The chemical problem at this site was how to grip a surface of mixed character, where an exposed strand with free backbone groups lay among cysteine-bearing loops, hydrophobic side chains and scattered charges. The target was a membrane iron-sulfur protein with an FtrD-like domain, from Desulfobacterales, and the binder was a 94-residue miniprotein. Every structure and binding outcome here came from computation, not experiment.

Target sequence: MMAPRLTGPFMRALLVFAALLGSTCTQKAPEYPVVQEQDGRVAIRLSIIDDGGVHHFTYKHDDKNINFFIRTDVTGKLQAHFDACYSCFKYKLGYVREGPQVVCIACRIGYDLVDEVWDYIGACAPISLRSKVVGEALVIERKHLEAGQKYF

Starting binder: QLELPEEFNVESLRRAVESGDYAILAAAYQYIAENFDDPRALELRERLFRLAEEHGIEPPTGLPKIREKDGKEYQQYKFRNINGEVTYVEVPIQ

Co-folded model of the target and the binder:
């Protein structure tokens, strides 16, 4: 296996490809825009998230990507949710937006973005994450983010 | 030892999809959601995913629970078929 061609750029590309295939096993939750804690809180400017869209973020803690997303419900209220559910968090796949829903990638159950309440966890609903609008920001306490670390 | 409930075998699921019997489909999605520790739930997920792809079945929408006066609870689901027709289904919560 020591032919010169096999050790050239092709061999390195092949090794990289093999490593990437190996890394497709569930290792870590994906990384979204990282938010920083200050004074025990994460604050996200409303101008970034108050557009009716779904916005994913990552809070890094103990080498984990604690992921969450923000949505706007039918009343116009911003809500935060962990990018995990009690049932499927072990797969570290989270939710993807598909039209008017976010859909659990693992179990393929969707939740309508306009609904005020997703009030059960056993059906793959995203775990609620306490937040509050303060001034021009959505504020999430660090302790509430860290309480969810077992799901990541 | 690793047997799925008989109602979730491939033939039953295919018949349900072809006849529009969303009750058993909802039960299968609920089983997956409630049993993620069980390798049989992974197998059911793969069966259901392939059938959904073959027939163009969109992911069901989870809806708020219903609680009846006698205390029984039901998980609600909404299905939309390829023609845009909507069906609501209730699955008992155990």
């Amino acid at each position: 296996m020591m032919a010169p061609r096999l050790t050239g750029p092709f061999m390195r590309a092949l090794l990289v490809f093999a490593a990437l295939l190996g890394s497709t096993c569930t290792q870590k939750a994906p990384e979204y825009p990282v938010v920083q804690e200050q004074d025990g809180r994460v604050a996200i400017r409303l101008s970034i998230i108050d557009d009716g869209g779904v916005h994913h973020f990552t809070y890094k803690h103990d080498d984990k990507n604690i992921n969450f997303f923000i949505r706007t419900d039918v009343t116009g209220k911003l809500q935060a949710h962990f990018d995990a559910c009690y049932s499927c968090f072990k797969y570290k796949l989270g939710y993807v937006r598909e039209g008017p829903q976010v859909v659990c990638i693992a179990c393929r159950i969707g939740y309508d973005l306009v609904d005020e309440v997703w009030d059960y966890i056993g059906a793959c609903a995203p775990i609620s994450l306490r937040s509050k609008v303060v001034g021009e920001a959505l504020v999430i306490e660090r302790k509430h983010l860290e309480a969810g670390q077992k799901y990541f | 030892q690793l047997e799925l409930p008989e109602e979730f075998n491939v033939e039953s699921l295919r018949r349900a999809v072809e006849s529009g019997d969303y009750a058993i489909l909802a039960a299968a999605y609920q089983y997956i959601a409630e049993n993620f520790d069980d390798p049989r739930a992974l197998e059911l997920r793969e069966r259901l995913f392939r059938l959904a792809e073959e027939h163009g079945i969109e992911p069901p929408t989870g809806l708020p629970k219903i609680r009846e006066k006698d205390g029984k609870e039901y998980q609600q689901y909404k299905f939309r078929n390829i023609n845009g027709e909507v069906t609501y289904v209730e699955v008992p919560i155990q």

In the starting model, the binder's second and third helices and the loop between them met the target around S87 to Y91 and A106 to I109. Binder P60 and G62 paired backbone to backbone with target G110, while binder D37 and K78 formed salt bridges with target K90 and D112. Each round made swaps in the binder's parent sequence, the best design up to that point.

With Q30→I, K65→R and Q75→L in place, the first variant was predicted to underperform the parent sequence by far. It had no reliable docked arrangement. Helical Q30 had made no steady target contact, and strand residues K65 and Q75 had only grazed the loop around target Y120, so the old contacts did not explain the loss.

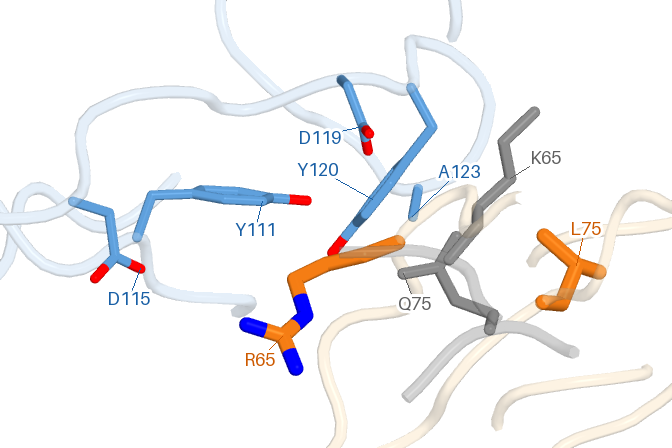
K65→R and Q75→L on the parent's pose near target D119, Y120 and A123, with old side chains gray, new ones orange and target residues blue. Here and below, any dashes link polar atoms that lie close in one sampled model; only those that persist from model to model count as bonds in the text.

The A33→V, Q75→N variant showed greatly reduced predicted binding and could not be placed with confidence. A33, in the second helix, had hydrogen-bonded through its backbone to target S87 and rested against A123. Branched valine may have crowded that close approach, although the shortening of Q75 could also have contributed.

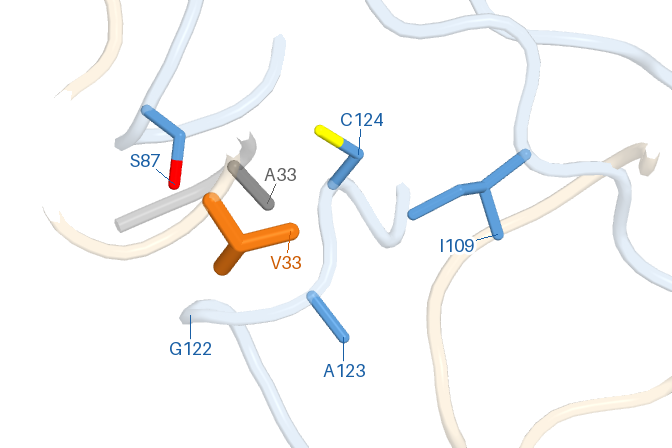
A33→V on the parent's pose, near target S87 and A123.

In the third round, F36→M, D37→E and P64→A together seemed favorable to predicted binding, and all were carried forward. Loop residue F36 had lain against target S87, C88 and Y91. Methionine gave up S87 but reached A106 and kept the backbone hydrogen bond to Y91, perhaps because a flexible chain fitted between these segments better than a rigid ring. The longer E37 kept the salt bridge to target K90 and also lay against it. A64 lost proline's faint contacts, and binder Y29 and P59 slipped away from target R108 and V103, respectively. No single swap could be credited.

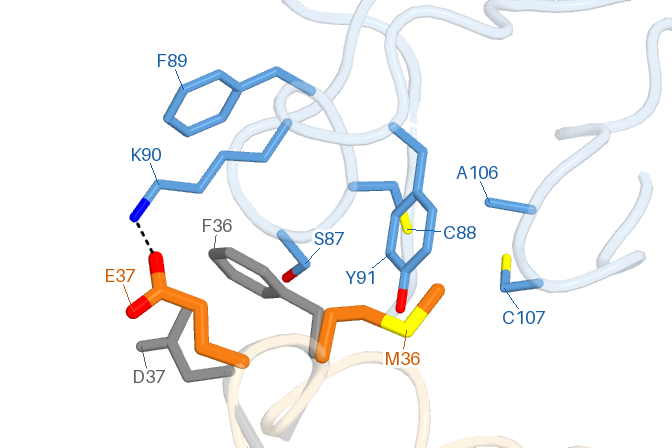
F36→M and D37→E among target S87, C88, K90, Y91 and A106.

The E34→Q, R45→K, P60→F variant was expected to bind far less tightly than the parent sequence, and its placement was uncertain. E34 had merely brushed target G122, but R45, in the third helix, had donated a hydrogen bond to the backbone of target A106. Lysine keeps the charge without arginine's reach, and replacing P60 may have loosened the loop that met target G110.

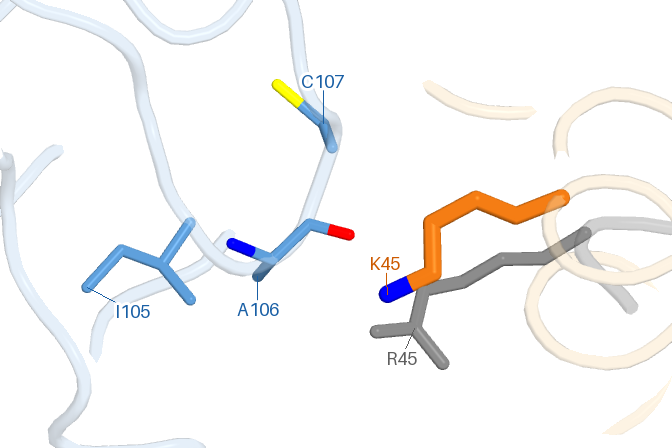
R45→K on the parent's pose, beside target I105, A106 and C107.

The E37→R, A64→K variant showed essentially unchanged predicted binding and was not kept. Reversing the charge at 37 removed the salt bridge, yet arginine still lay against target K90. K64 grazed target D119, and binder A33 gained contact with C124. The salt bridge therefore looked dispensable, unless those small gains masked its loss.

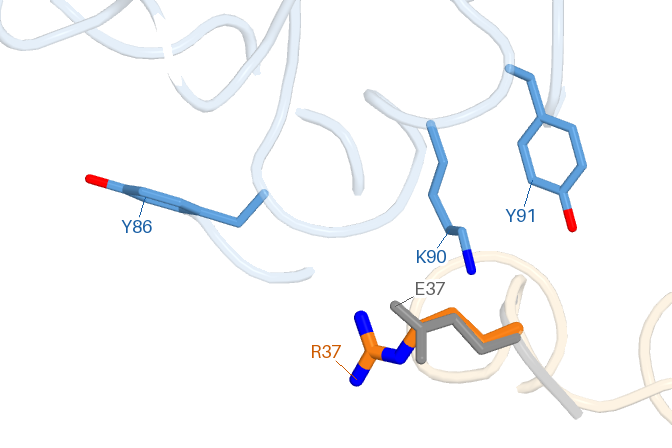
E37→R beside target Y86, K90 and Y91.

With E37→L and P60→A, the binder appeared to fall far short of the parent sequence in modelled binding, with no trustworthy pose. Leucine could not pair with target K90, but the previous round had tolerated losing that bridge, so suspicion fell more on P60. Alanine retains a carbonyl for target G110 but lacks the ring that may have held it in position.

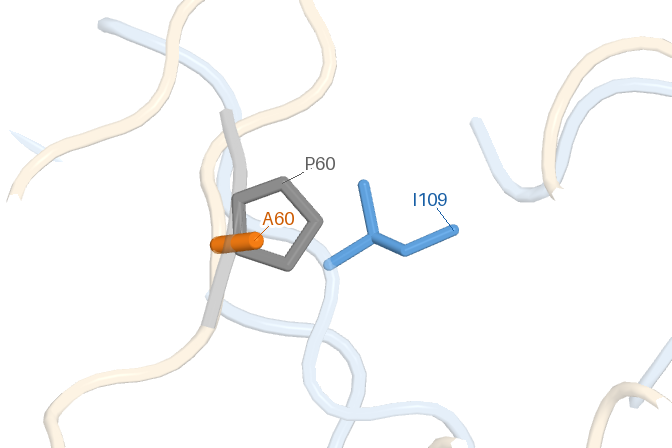
P60→A next to target I109.

The R45→K, Q75→E variant showed sharply reduced predicted binding and no settled docking. Lysine again replaced the arginine that had bonded to the backbone of target A106, while glutamate put a charge where Q75 had lightly touched nonpolar A123. Either could have been costly.

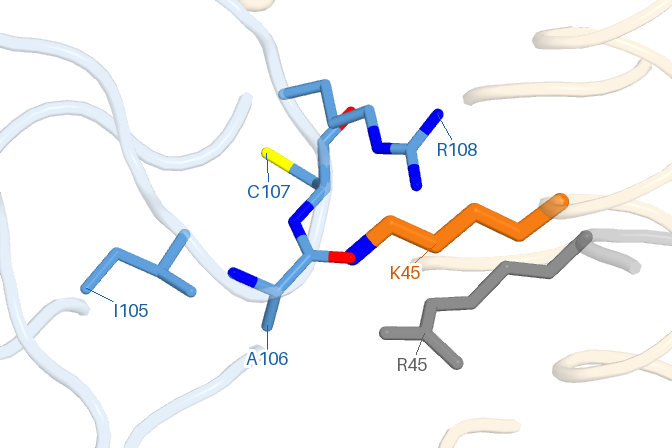
R45→K on the parent's pose, with target I105 through R108.

Next, F49→Y, A64→P and K65→P seemed strongly unfavorable to predicted binding, leaving the complex poorly defined. F49, in the third helix, had pressed against target C107 and R108, where an added hydroxyl might have lacked room or a partner. Positions 64 and 65 had offered little contact, but consecutive prolines could have distorted their strand.

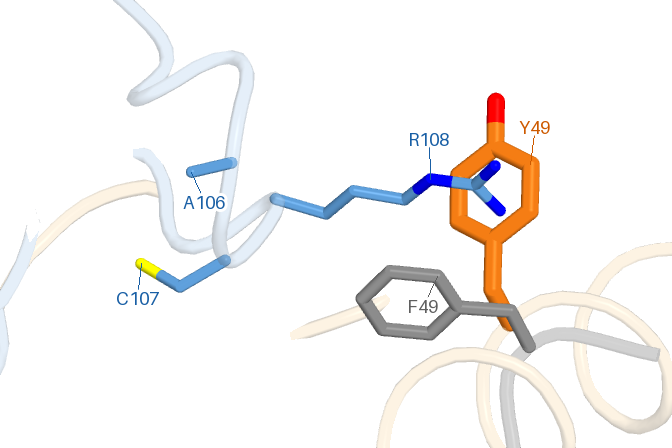
F49→Y on the parent's pose, near target A106, C107 and R108.

The K65→R, Q75→L variant was expected to bind more tightly than the parent sequence, and it became the new parent. Where lysine and glutamine had only skimmed target Y120 and A123, R65 now lay against I121, and L75 against I121 and G122. Covering this hydrophobic part of the loop plausibly supplied the gain. The same pair had fared badly in the first round, which cast suspicion on Q30→I, though the parent had also changed in between.

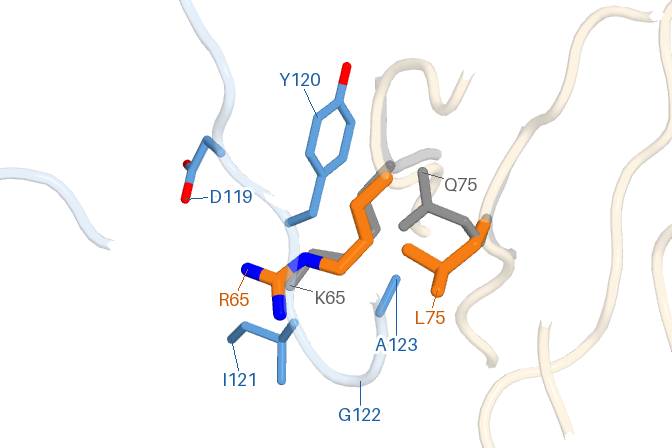
K65→R and Q75→L along the target loop from D119 to A123.

The G62→A, K69→R variant showed better predicted binding, and both swaps were carried forward. A62, in the first strand, preserved the backbone bond to target G110 and added a methyl group against Y111. Binder Y29 regained target R108, and M36 exchanged C88 for C107. Loop position 69 made no steady contact with either side chain, so the methyl was the likelier cause, though it was never tested alone.

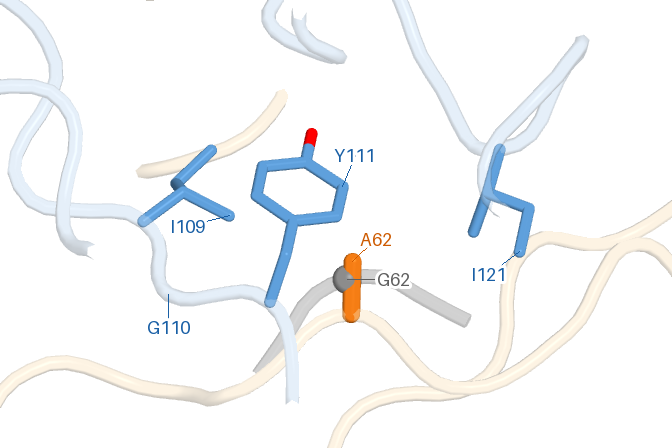
G62→A beside target G110, Y111 and I121.

With T61→I and A62→M, the binder was predicted to underperform the parent sequence severely, and no dependable pose emerged. T61 had hydrogen-bonded to target Q101 while touching G110 and Y111. Isoleucine lacks its hydroxyl, and methionine may have overfilled the space beside Y111, forcing the paired backbones apart.

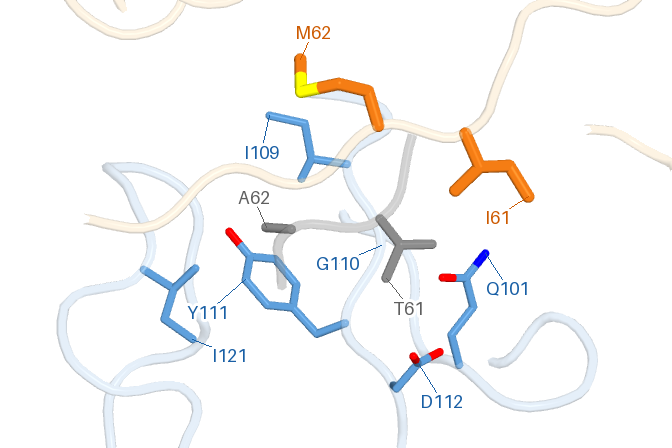
T61→I and A62→M on the parent's pose, near target Q101, G110 and Y111.

The R45→M, R65→Y variant showed much weaker predicted binding, without a credible docked structure. In the parent, these arginines lay against target A106 and Y120, respectively, and each hydrogen-bonded to its partner's backbone. Methionine cannot donate such a bond, and tyrosine would present its hydroxyl with quite different geometry.

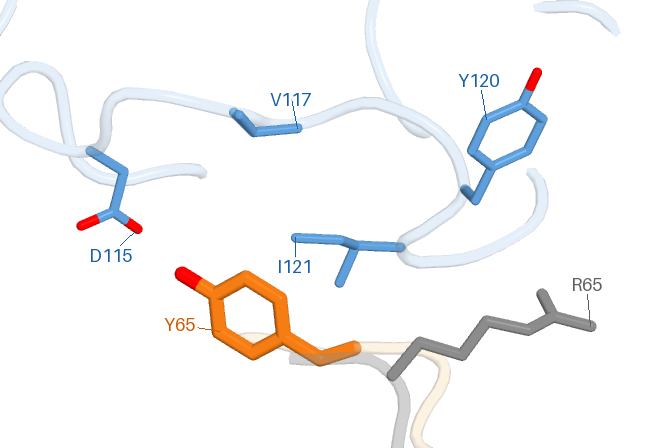
R65→Y on the parent's pose, near target D115, Y120 and I121.

The swaps M36→E and A64→S seemed highly unfavorable to predicted binding, although the complex still held together in the model. E36 kept contact with target S87 and Y91, including the backbone bond to Y91, and even gained a hydrogen bond to the backbone of C88. However, it lost methionine's contacts with A106 and C107. Since S64 grazed target I121 just as alanine had, the probable cost was confining a carboxylate in a largely nonpolar recess, for which a new hydrogen bond was poor compensation.

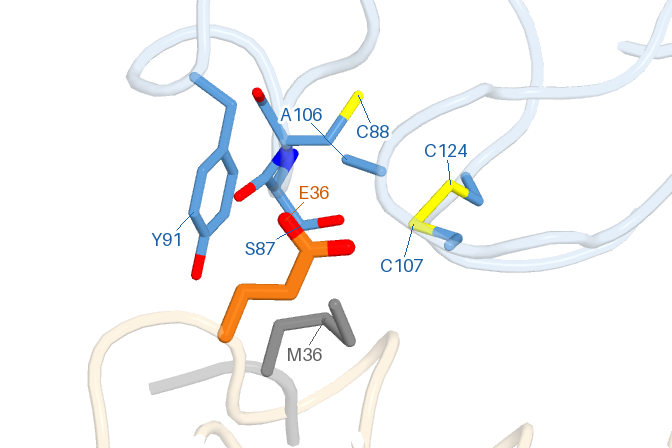
M36→E among target S87, C88, Y91, A106 and C107.

The E53→M, P59→R, A64→D variant was expected to bind far less tightly than the parent sequence, and its docking was unresolved. Helical E53 had formed a salt bridge with target R108, while loop residue P59 had nestled against V103 and R108. The swaps removed that countercharge and set a positive charge nearby, probably an unwelcome combination. D64 replaced a residue with only marginal contact.

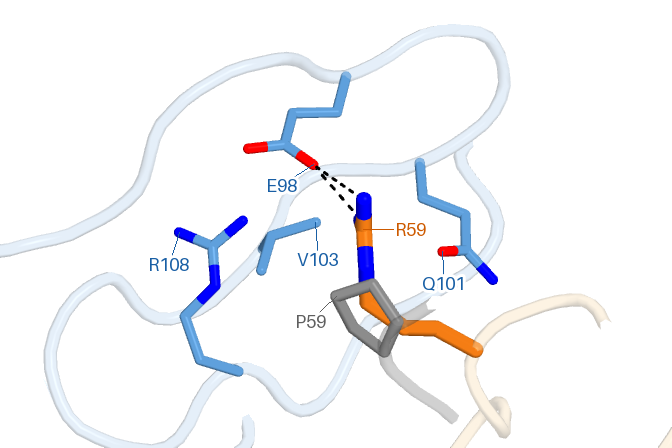
P59→R near target Q101, V103 and R108.

The R45→D, P59→T variant showed far poorer predicted binding and no convincing pose. Aspartate is short and cannot donate arginine's hydrogen bond to the backbone of target A106. Threonine replaced the ring that had met V103 and R108 with a more polar, less constrained residue.

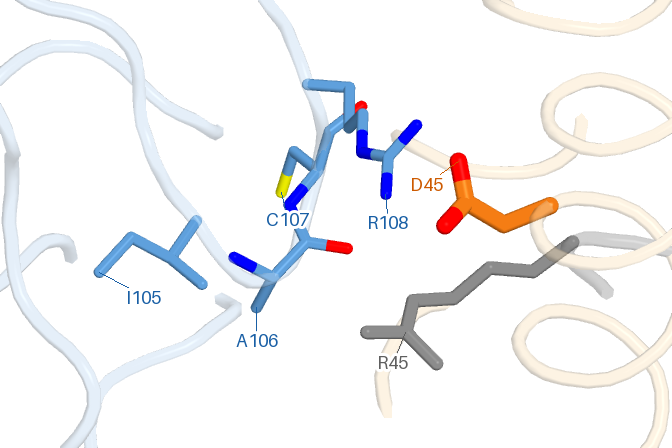
R45→D on the parent's pose, beside target A106, C107 and R108.

The best design overall was the one from the tenth round, carrying F36→M, D37→E, G62→A, P64→A, K65→R, K69→R and Q75→L. Its interface was modelled with confidence, and its predicted binding was far better than that of the starting binder.

Final binder: QLELPEEFNVESLRRAVESGDYAILAAAYQYIAENMEDPRALELRERLFRLAEEHGIEPPTALARIRERDGKEYLQYKFRNINGEVTYVEVPIQ

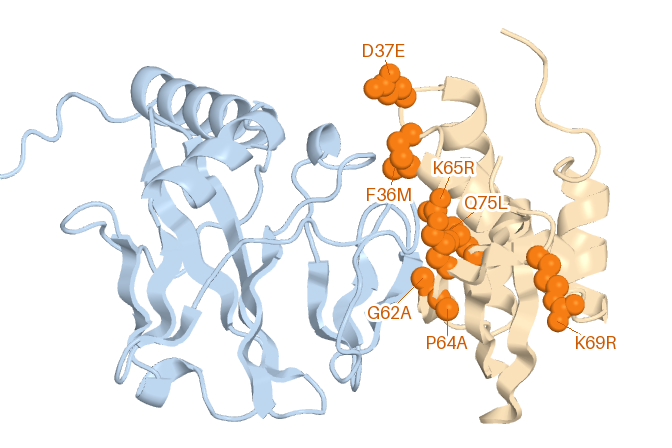
The final complex, with the target pale blue, the binder pale orange and side chains that differ from the start as orange spheres.

The predictions favored a binder that paired with the backbone of target G110 and fitted closely on either side. That meant proline at binder positions 59 and 60, a hydroxyl at 61 for target Q101, and alanine at 62 against Y111. They favored flexible, nonpolar methionine at 36 between target Y91 and A106, leucine at 75 against I121, and arginines at 45 and 65 to reach the backbones of A106 and Y120. Binder Y29, F49 and E53 surrounded target R108, while L42, Y77 and K78 met Y91, I109 and D112; of these, only F49 and E53 were ever varied.

The charge at binder position 37 appeared negotiable. The changes to avoid were a carboxylate at 36, added bulk at 33 or 62 beyond alanine, and loss of R45 or either loop proline. Because every round combined swaps, these preferences remained inferences, best supported where different variants pointed the same way, as at 45, 59 and 60.